The target was a Type I restriction modification DNA specificity domain-containing protein from Bacteroidota.

Target sequence: MLNFKVRTYNSEKETPENSIFILSRGKNAGKPLFEPCPNCFILYCRNETEKENLYWIFYTLWKNGFFHPYLCGSVIDMLRLSELKKVLQKWIIPSFSKMEQNGKILQDIKAVYQLEQHYSKQLKQLAELRSVLVQKYYYKI

Starting antibody Fv, with the heavy and light chains each numbered sequentially: VH: EVQLVESGGGLVQPGGSLRLSCAASGFPFDVHNMTWVRQAPGKGLEWVSYIESYNGRTYYADSVKGRFTISRDNSKNTLYLQMNSLRAEDTAVYYCARDLDLFLLDDSSVWGQGTLVTVSS VL: DIQMTQSPSSLSASVGDRVTITCQASQDISSWLNWYQQKPGKAPKLLIYDATSLQTGVPSRFSGSGSGTDFTFTISSLQPEDIATYYCQQDYDYPFTFGQGTKVEIK

In silico complex, binder last:
């Protein structure tokens, strides 16, 4: 059963176990992190399984633009705690309940992420090889 | 102003039934989890029941499970506790409370004034 | 269920004294502990959440410490208006159980 806390991050307080951090400013506001940063919220859970599940739910929603309508600010995008509450109630809490009933959804999300990372590395390696070939054959003396 | 007002307490015989109501005002009731807590005369606080806001899941203390039913009507901003098969040990002041927000503590815990339930022959 | 054992059950102290109340959980609850004050005939009032965090509007003489299973609530300088019963409560897992309470009186 999901039970977690969300607070504004305070670096002066000890970080509870099983914490994730949510960026509160910039183009990546809403992005989950495993390490604290300036301008973030802290979310803490009871155990590692809840932490991991919530991390991937946040990641999926952030990656697919679900936080965008909830951002404010004219110069720098900001996610206020009140707006994070709306995302939690509308998207995250219902999604977590469904994932508890069907763990395949979370596994599928992780698998897609891992494949994307693998192919991204391969594309980068191919781009580096192309650059070397161009330098070798076109920029000789 | 944020306010919770309980009603429906009274005297009832063992084995009887009673329905408590908790009227909420001054906040968006439908997005808050709600709790019943009781206190027997001269005794400490005992958590009784809890209802989630978005999916309506309910949780009960073992002492009341199967006899009490928590419910809510978001259109009326009202929390209910249906108490059946009442026993003398259910005699207490019953408080409704807006639980601490899972993700916003600046909404602060809010408690009603309590309503007395007495179960006696 | 998570059992919360509070100690002492009652105490008497003079105005200005430092008062300490302890609370022990039957399992690790991290920092998921609240402290409430209840004056006679009134509903409980939240003073401290997350074991150490002071609720808005609560005087700074109140403080909390601890994590895991052992928690402490302190009133640094007891005032006449602090006569009450104090409760710890865990919100780690259902049911969200309370300690037995500590009655604080003025000598």

Every structure and every effect described here was predicted by computation, and none was measured.

Round 1 tested light Y92V, and with it predicted binding weakened sharply. In CDR-L3, light Tyr92 had lain against target Arg46 while its backbone hydrogen-bonded to Asn3 and Arg46. The valine variant could not be placed reliably on the target. Valine can make the same backbone bonds in principle, so the likelier loss was the broad ring, a good surface for an arginine to rest on.

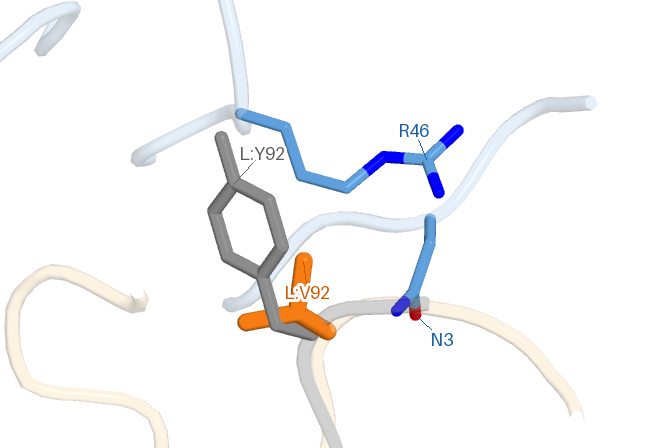
Light Y92V near target Asn3 and Arg46, with the old side chain gray, the new one orange and the target's residues blue. These views use one predicted model apiece and draw its polar contacts as dashes; a bond that most other predictions lack is treated as absent in the text.

In round 2, the heavy L102F + light Y92V variant was expected to bind far less tightly than the parent sequence. Heavy Leu102, in CDR-H3, had made a backbone-to-backbone hydrogen bond with target Val6, but this variant had no dependable binding mode. Since light Y92V had been damaging enough by itself, the round said little about phenylalanine at heavy 102.

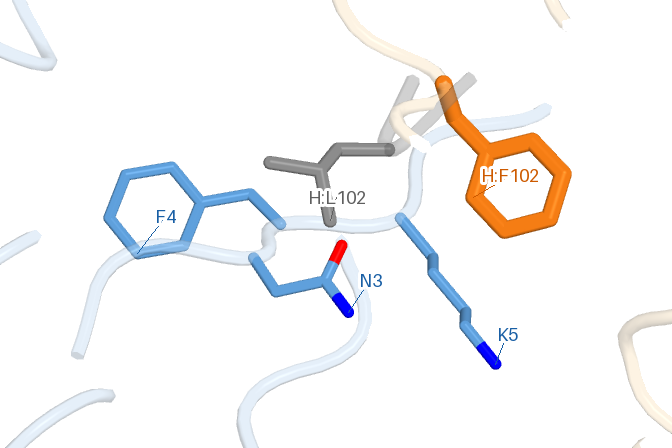
Heavy L102F with target Asn3, Phe4 and Lys5.

Round 3 brought heavy F103E, which hurt predicted binding badly. Heavy Phe103 had nestled among target Phe4, Val6, Lys85, Leu88 and Gln89, a largely hydrophobic patch where a strand meets a helix. No convincing complex emerged with glutamate, presumably because a charged group was a poor substitute for the ring there.

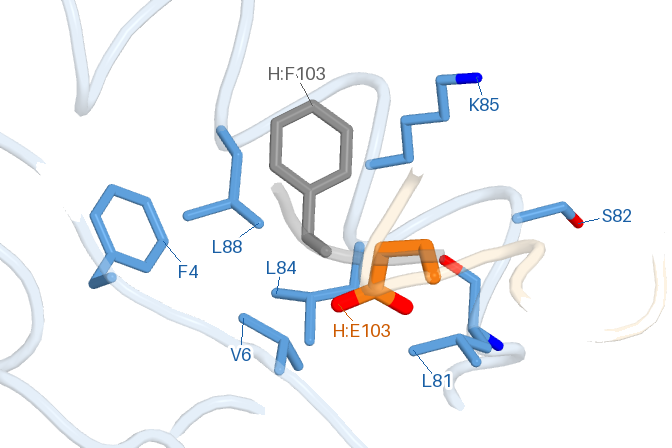
Heavy F103E overlaid on the parent pose, among target Phe4, Val6, Lys85 and Leu88.

Carrying light W32M + Y92I in round 4, the binder was severely impaired in modelled binding. Light Trp32, in CDR-L1, had spread across target Asn3 to Lys5 and Tyr44 to Arg46, and light Tyr92 had also covered Arg46. With both rings replaced by aliphatic side chains, the pose became uncertain. Either mutation, or both, could have been responsible.

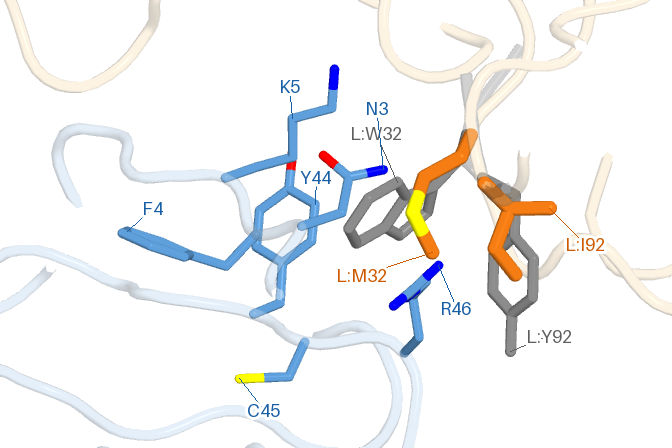
Light W32M + Y92I overlaid on the parent pose, beside target Asn3 to Lys5 and Tyr44 to Arg46.

For heavy Y54S + light Y92S in round 5, predicted affinity fell far below that of the parent sequence. Heavy Tyr54, in CDR-H2, had rested on target Ile93 and Pro94. Serine is too small to supply much surface there or against Arg46, and the variant found no clear placement. The cost could not be divided between the two sites.

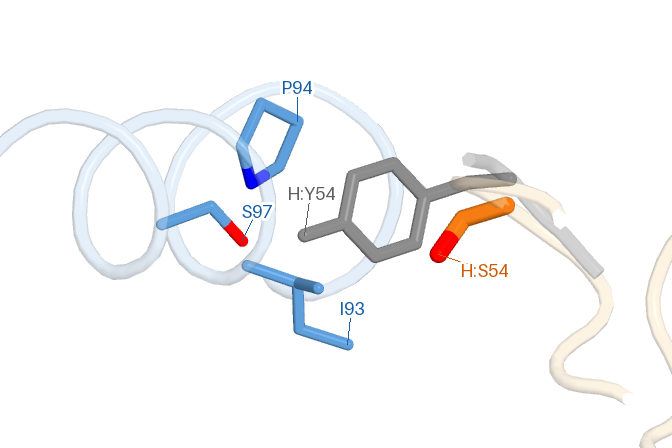
Heavy Y54S overlaid on the parent pose, near target Ile93, Pro94 and Ser97.

With heavy L104E in round 6, predicted binding held about steady. Heavy Leu104 had leaned on target Leu81 and Lys85, whereas the glutamate only grazed Val6, Arg7 and Lys85. The leucine's packing was apparently dispensable, and the new charge formed no salt bridge despite its basic neighbours. The mutation was not kept.

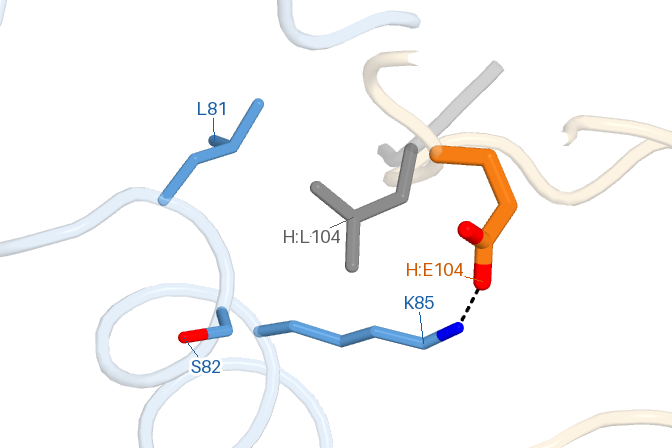
Heavy L104E near target Leu81, Ser82 and Lys85.

Taken alone, the light D50Y mutation of round 7 gave a variant expected to bind much less tightly than the parent sequence. Light Asp50, in CDR-L2, had formed a salt bridge with target Arg7 and a hydrogen bond with Tyr44. Tyrosine removed the charge and added bulk, either of which might explain why the complex could no longer be modelled with confidence.

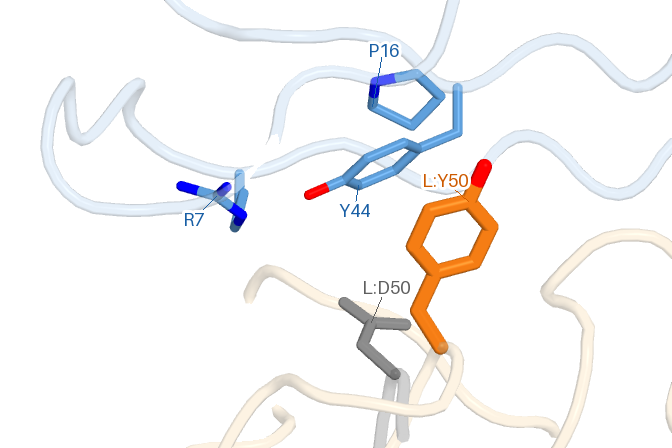
Light D50Y with target Arg7, Pro16 and Tyr44.

Round 8 turned to light Y94F, which did great harm to predicted binding. Light Tyr94 had sat against target Met1, and the variant had no trustworthy pose. Phenylalanine lacks only the hydroxyl, for which no hydrogen bond to the target had been seen, so the contacts did not explain this result.

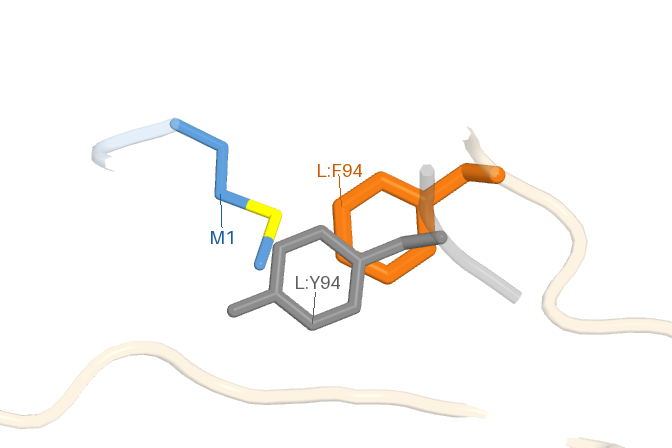
Light Y94F beside target Met1.

Carrying heavy Y54F + light W32Y in round 9, the binder was predicted to be far weaker than the parent sequence. Both positions stayed aromatic, yet no reliable complex formed. Tyrosine may have been too small to span the surface from target Asn3 to Arg46 as light Trp32 had, but an effect of heavy Phe54 near Ile93 and Pro94 could not be excluded.

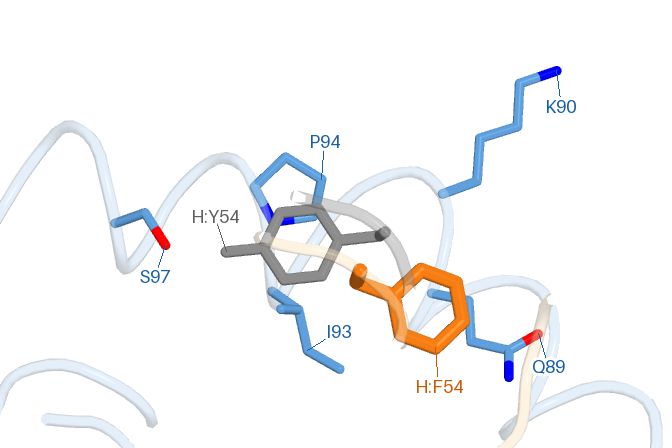
Heavy Y54F overlaid on the parent pose, near target Gln89, Ile93, Pro94 and Ser97.

Round 10 tried light Y92L, and predicted affinity was greatly diminished. Leucine is larger than valine and unbranched at its beta carbon, but it too left the binder without a credible pose. Hydrophobic bulk alone seemed unable to replace the tyrosine against target Arg46.

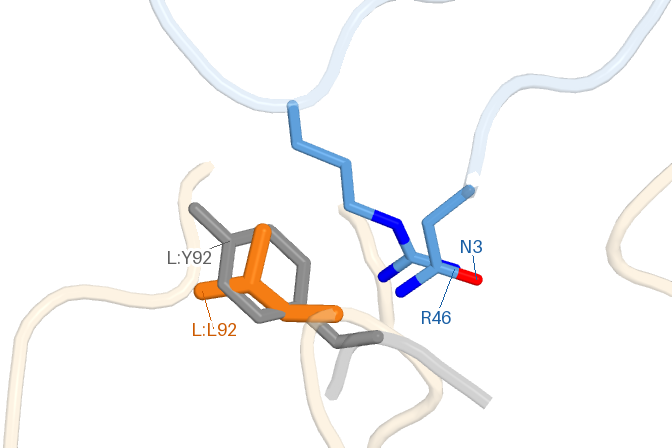
Light Y92L with target Asn3 and Arg46.

With light Y92T in round 11, predicted binding weakened steeply. Threonine offered a hydroxyl on a short side chain, and the contacts with target Asn3 and Arg46 gave way to an uncertain placement. Every replacement tried here lacked a ring, which suggested that tyrosine's flat face mattered, perhaps also by steadying the loop for its backbone bonds.

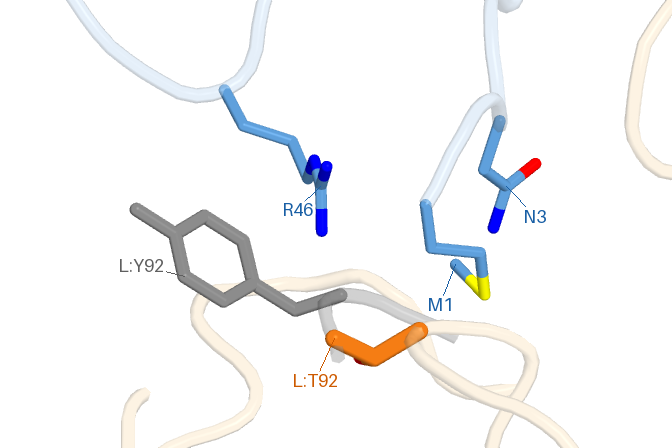
Light Y92T near target Met1, Asn3 and Arg46.

In round 12, the heavy D101L + F103E variant was expected to bind far more tightly than the parent sequence. The pose shifted. Heavy Asp101 had only brushed target Arg7, whereas Leu101 packed on Lys5 and used its backbone to hydrogen-bond with Val6 and Arg7. Heavy Glu103 left the patch that Phe103 had filled, lay against Arg7 and Thr8, and hydrogen-bonded to the Val6 backbone and to both the backbone and side chain of Thr8.

Elsewhere, heavy Leu100 gained a backbone bond to Arg7, heavy Leu102 packed on Val6, and heavy Glu52 bonded to the Leu2 backbone. Heavy Leu104 lost touch with Leu81, and light Asp50 lost its bond to Tyr44. CDR-H3 appeared to have realigned along the target's strand, which would explain why the glutamate that was so costly in round 3 was now accommodated. Heavy D101L was never tested alone, and the pair was carried forward as the new parent sequence.

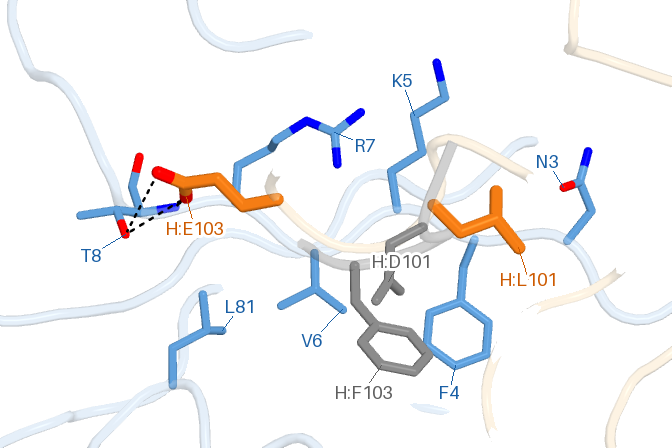
Heavy D101L + F103E along target Asn3 to Thr8, with the earlier binder overlaid on the new pose.

Round 13 returned to heavy L102F, which helped predicted binding. In the shifted pose, heavy Leu102 had touched target Val6 and Lys85. Phenylalanine kept those contacts and extended to Leu81 and Leu88, although heavy Leu105 lost its contact with Leu81. The larger ring probably refilled much of the patch that heavy Phe103 had vacated. This mutation joined the parent sequence.

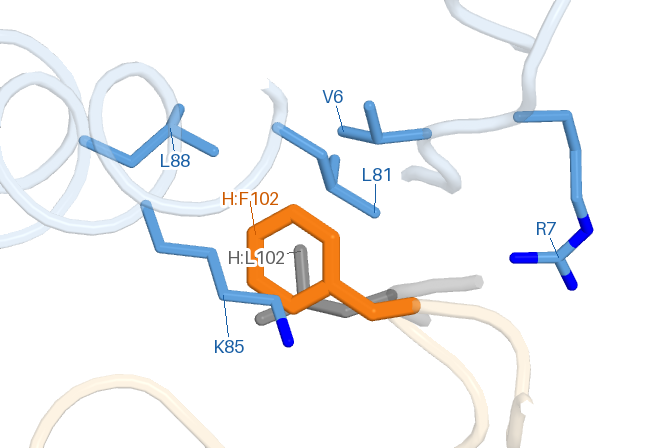
Heavy L102F among target Val6, Leu81, Lys85 and Leu88.

Carrying heavy E52L in round 14, the binder was impaired in modelled binding. Heavy Glu52 had packed on target Met1 and Leu2 and hydrogen-bonded to the Leu2 backbone, while leucine made no lasting contact. Heavy Asn33 also lost its bond to Leu2, heavy Asn55 its bond to Ser97, and heavy Val31 its packing on Ile93. Even beside hydrophobic side chains, the target's backbone seemed to need a polar partner.

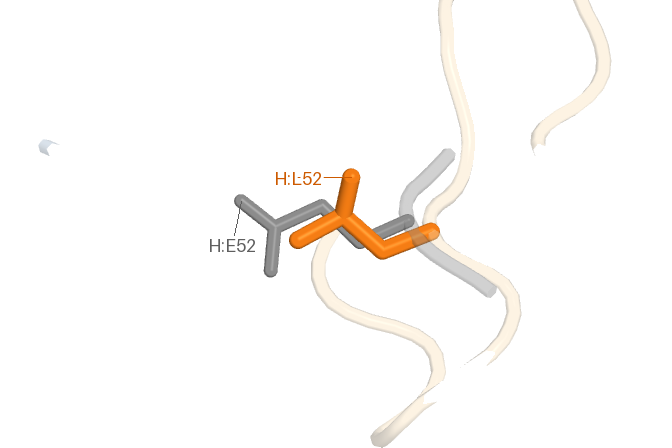
Heavy E52L with the earlier binder overlaid on the new pose, and no target residue close enough to be drawn.

For heavy L101S in round 15, predicted affinity was lower than that of the parent sequence. Serine kept the backbone bonds to target Val6 and Arg7, but traded the leucine's packing, by now on Phe4, for a hydrogen bond to the Phe4 backbone. Heavy Glu103 regained bonds to Val6 and Thr8, while heavy Asp30 and Val31 lost contact with Gln89 and Ile93, respectively. The added hydrogen bonds apparently did not make up for the lost packing.

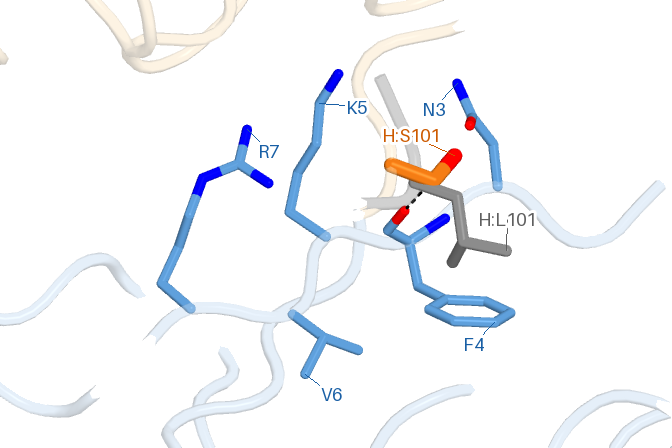
Heavy L101S along target Asn3 to Arg7.

With heavy D30Y in round 16, predicted binding weakened. Heavy Asp30, in CDR-H1, had both touched and hydrogen-bonded to target Gln89, and tyrosine kept only the packing. Heavy Glu103 picked up bonds to Thr8, but heavy Glu52 no longer packed on Leu2. A compact hydrogen-bond acceptor seemed the better match for the glutamine.

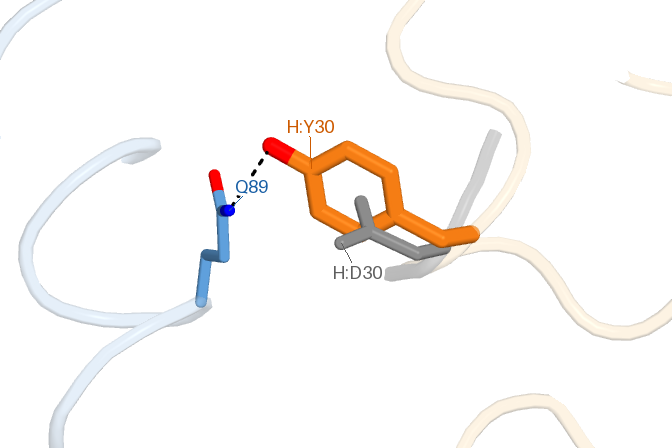
Heavy D30Y beside target Gln89.

The best design overall came from round 13 and carried heavy D101L + L102F + F103E. Its interface was modelled with confidence, and it was predicted to bind far better than the starting antibody.

Final sequence: VH: EVQLVESGGGLVQPGGSLRLSCAASGFPFDVHNMTWVRQAPGKGLEWVSYIESYNGRTYYADSVKGRFTISRDNSKNTLYLQMNSLRAEDTAVYYCARDLLFELLDDSSVWGQGTLVTVSS VL: DIQMTQSPSSLSASVGDRVTITCQASQDISSWLNWYQQKPGKAPKLLIYDATSLQTGVPSRFSGSGSGTDFTFTISSLQPEDIATYYCQQDYDYPFTFGQGTKVEIK

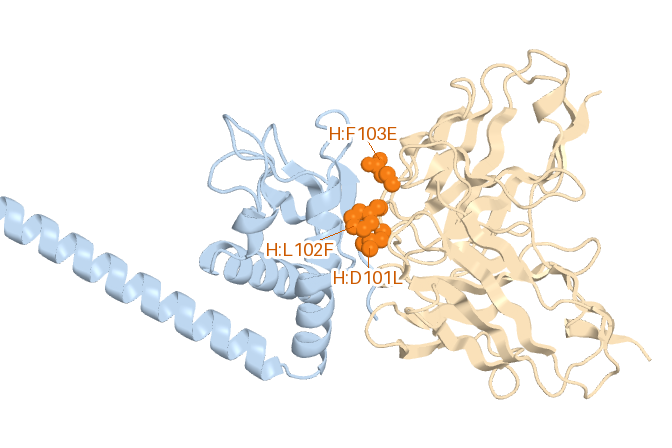
The final complex, with the target pale blue, the binder pale orange and the side chains that differ from the start as orange spheres.

For this target, the predictions favored a CDR-H3 that ran along the strand at Val6 and Arg7, held by backbone bonds from heavy 100 and 101. They favored a hydrophobic side chain at heavy 101 against Phe4, and an aromatic ring at heavy 102 among Val6, Leu81, Lys85 and Leu88. Glutamate at heavy 103 was favored only in company with Leu101. Around this core, polar side chains were preferred at heavy 52, facing the Leu2 backbone, and at heavy 30, facing Gln89, while heavy Tyr54 covered Ile93 and Pro94.

On the light chain, the favored designs kept Tyr92 against Arg46, Tyr94 against Met1 and the broad ring of Trp32, though Trp32, like heavy Tyr54, was never changed alone. Light Asp50, Asp91 and Asp93 matched the target's basic Lys5, Arg7 and Arg46. The predictions argued against nonaromatic residues at light 92, bulky neutral replacements for the acids at light 50, heavy 30 and heavy 52, and giving up hydrophobic packing at heavy 101 for an extra hydrogen bond.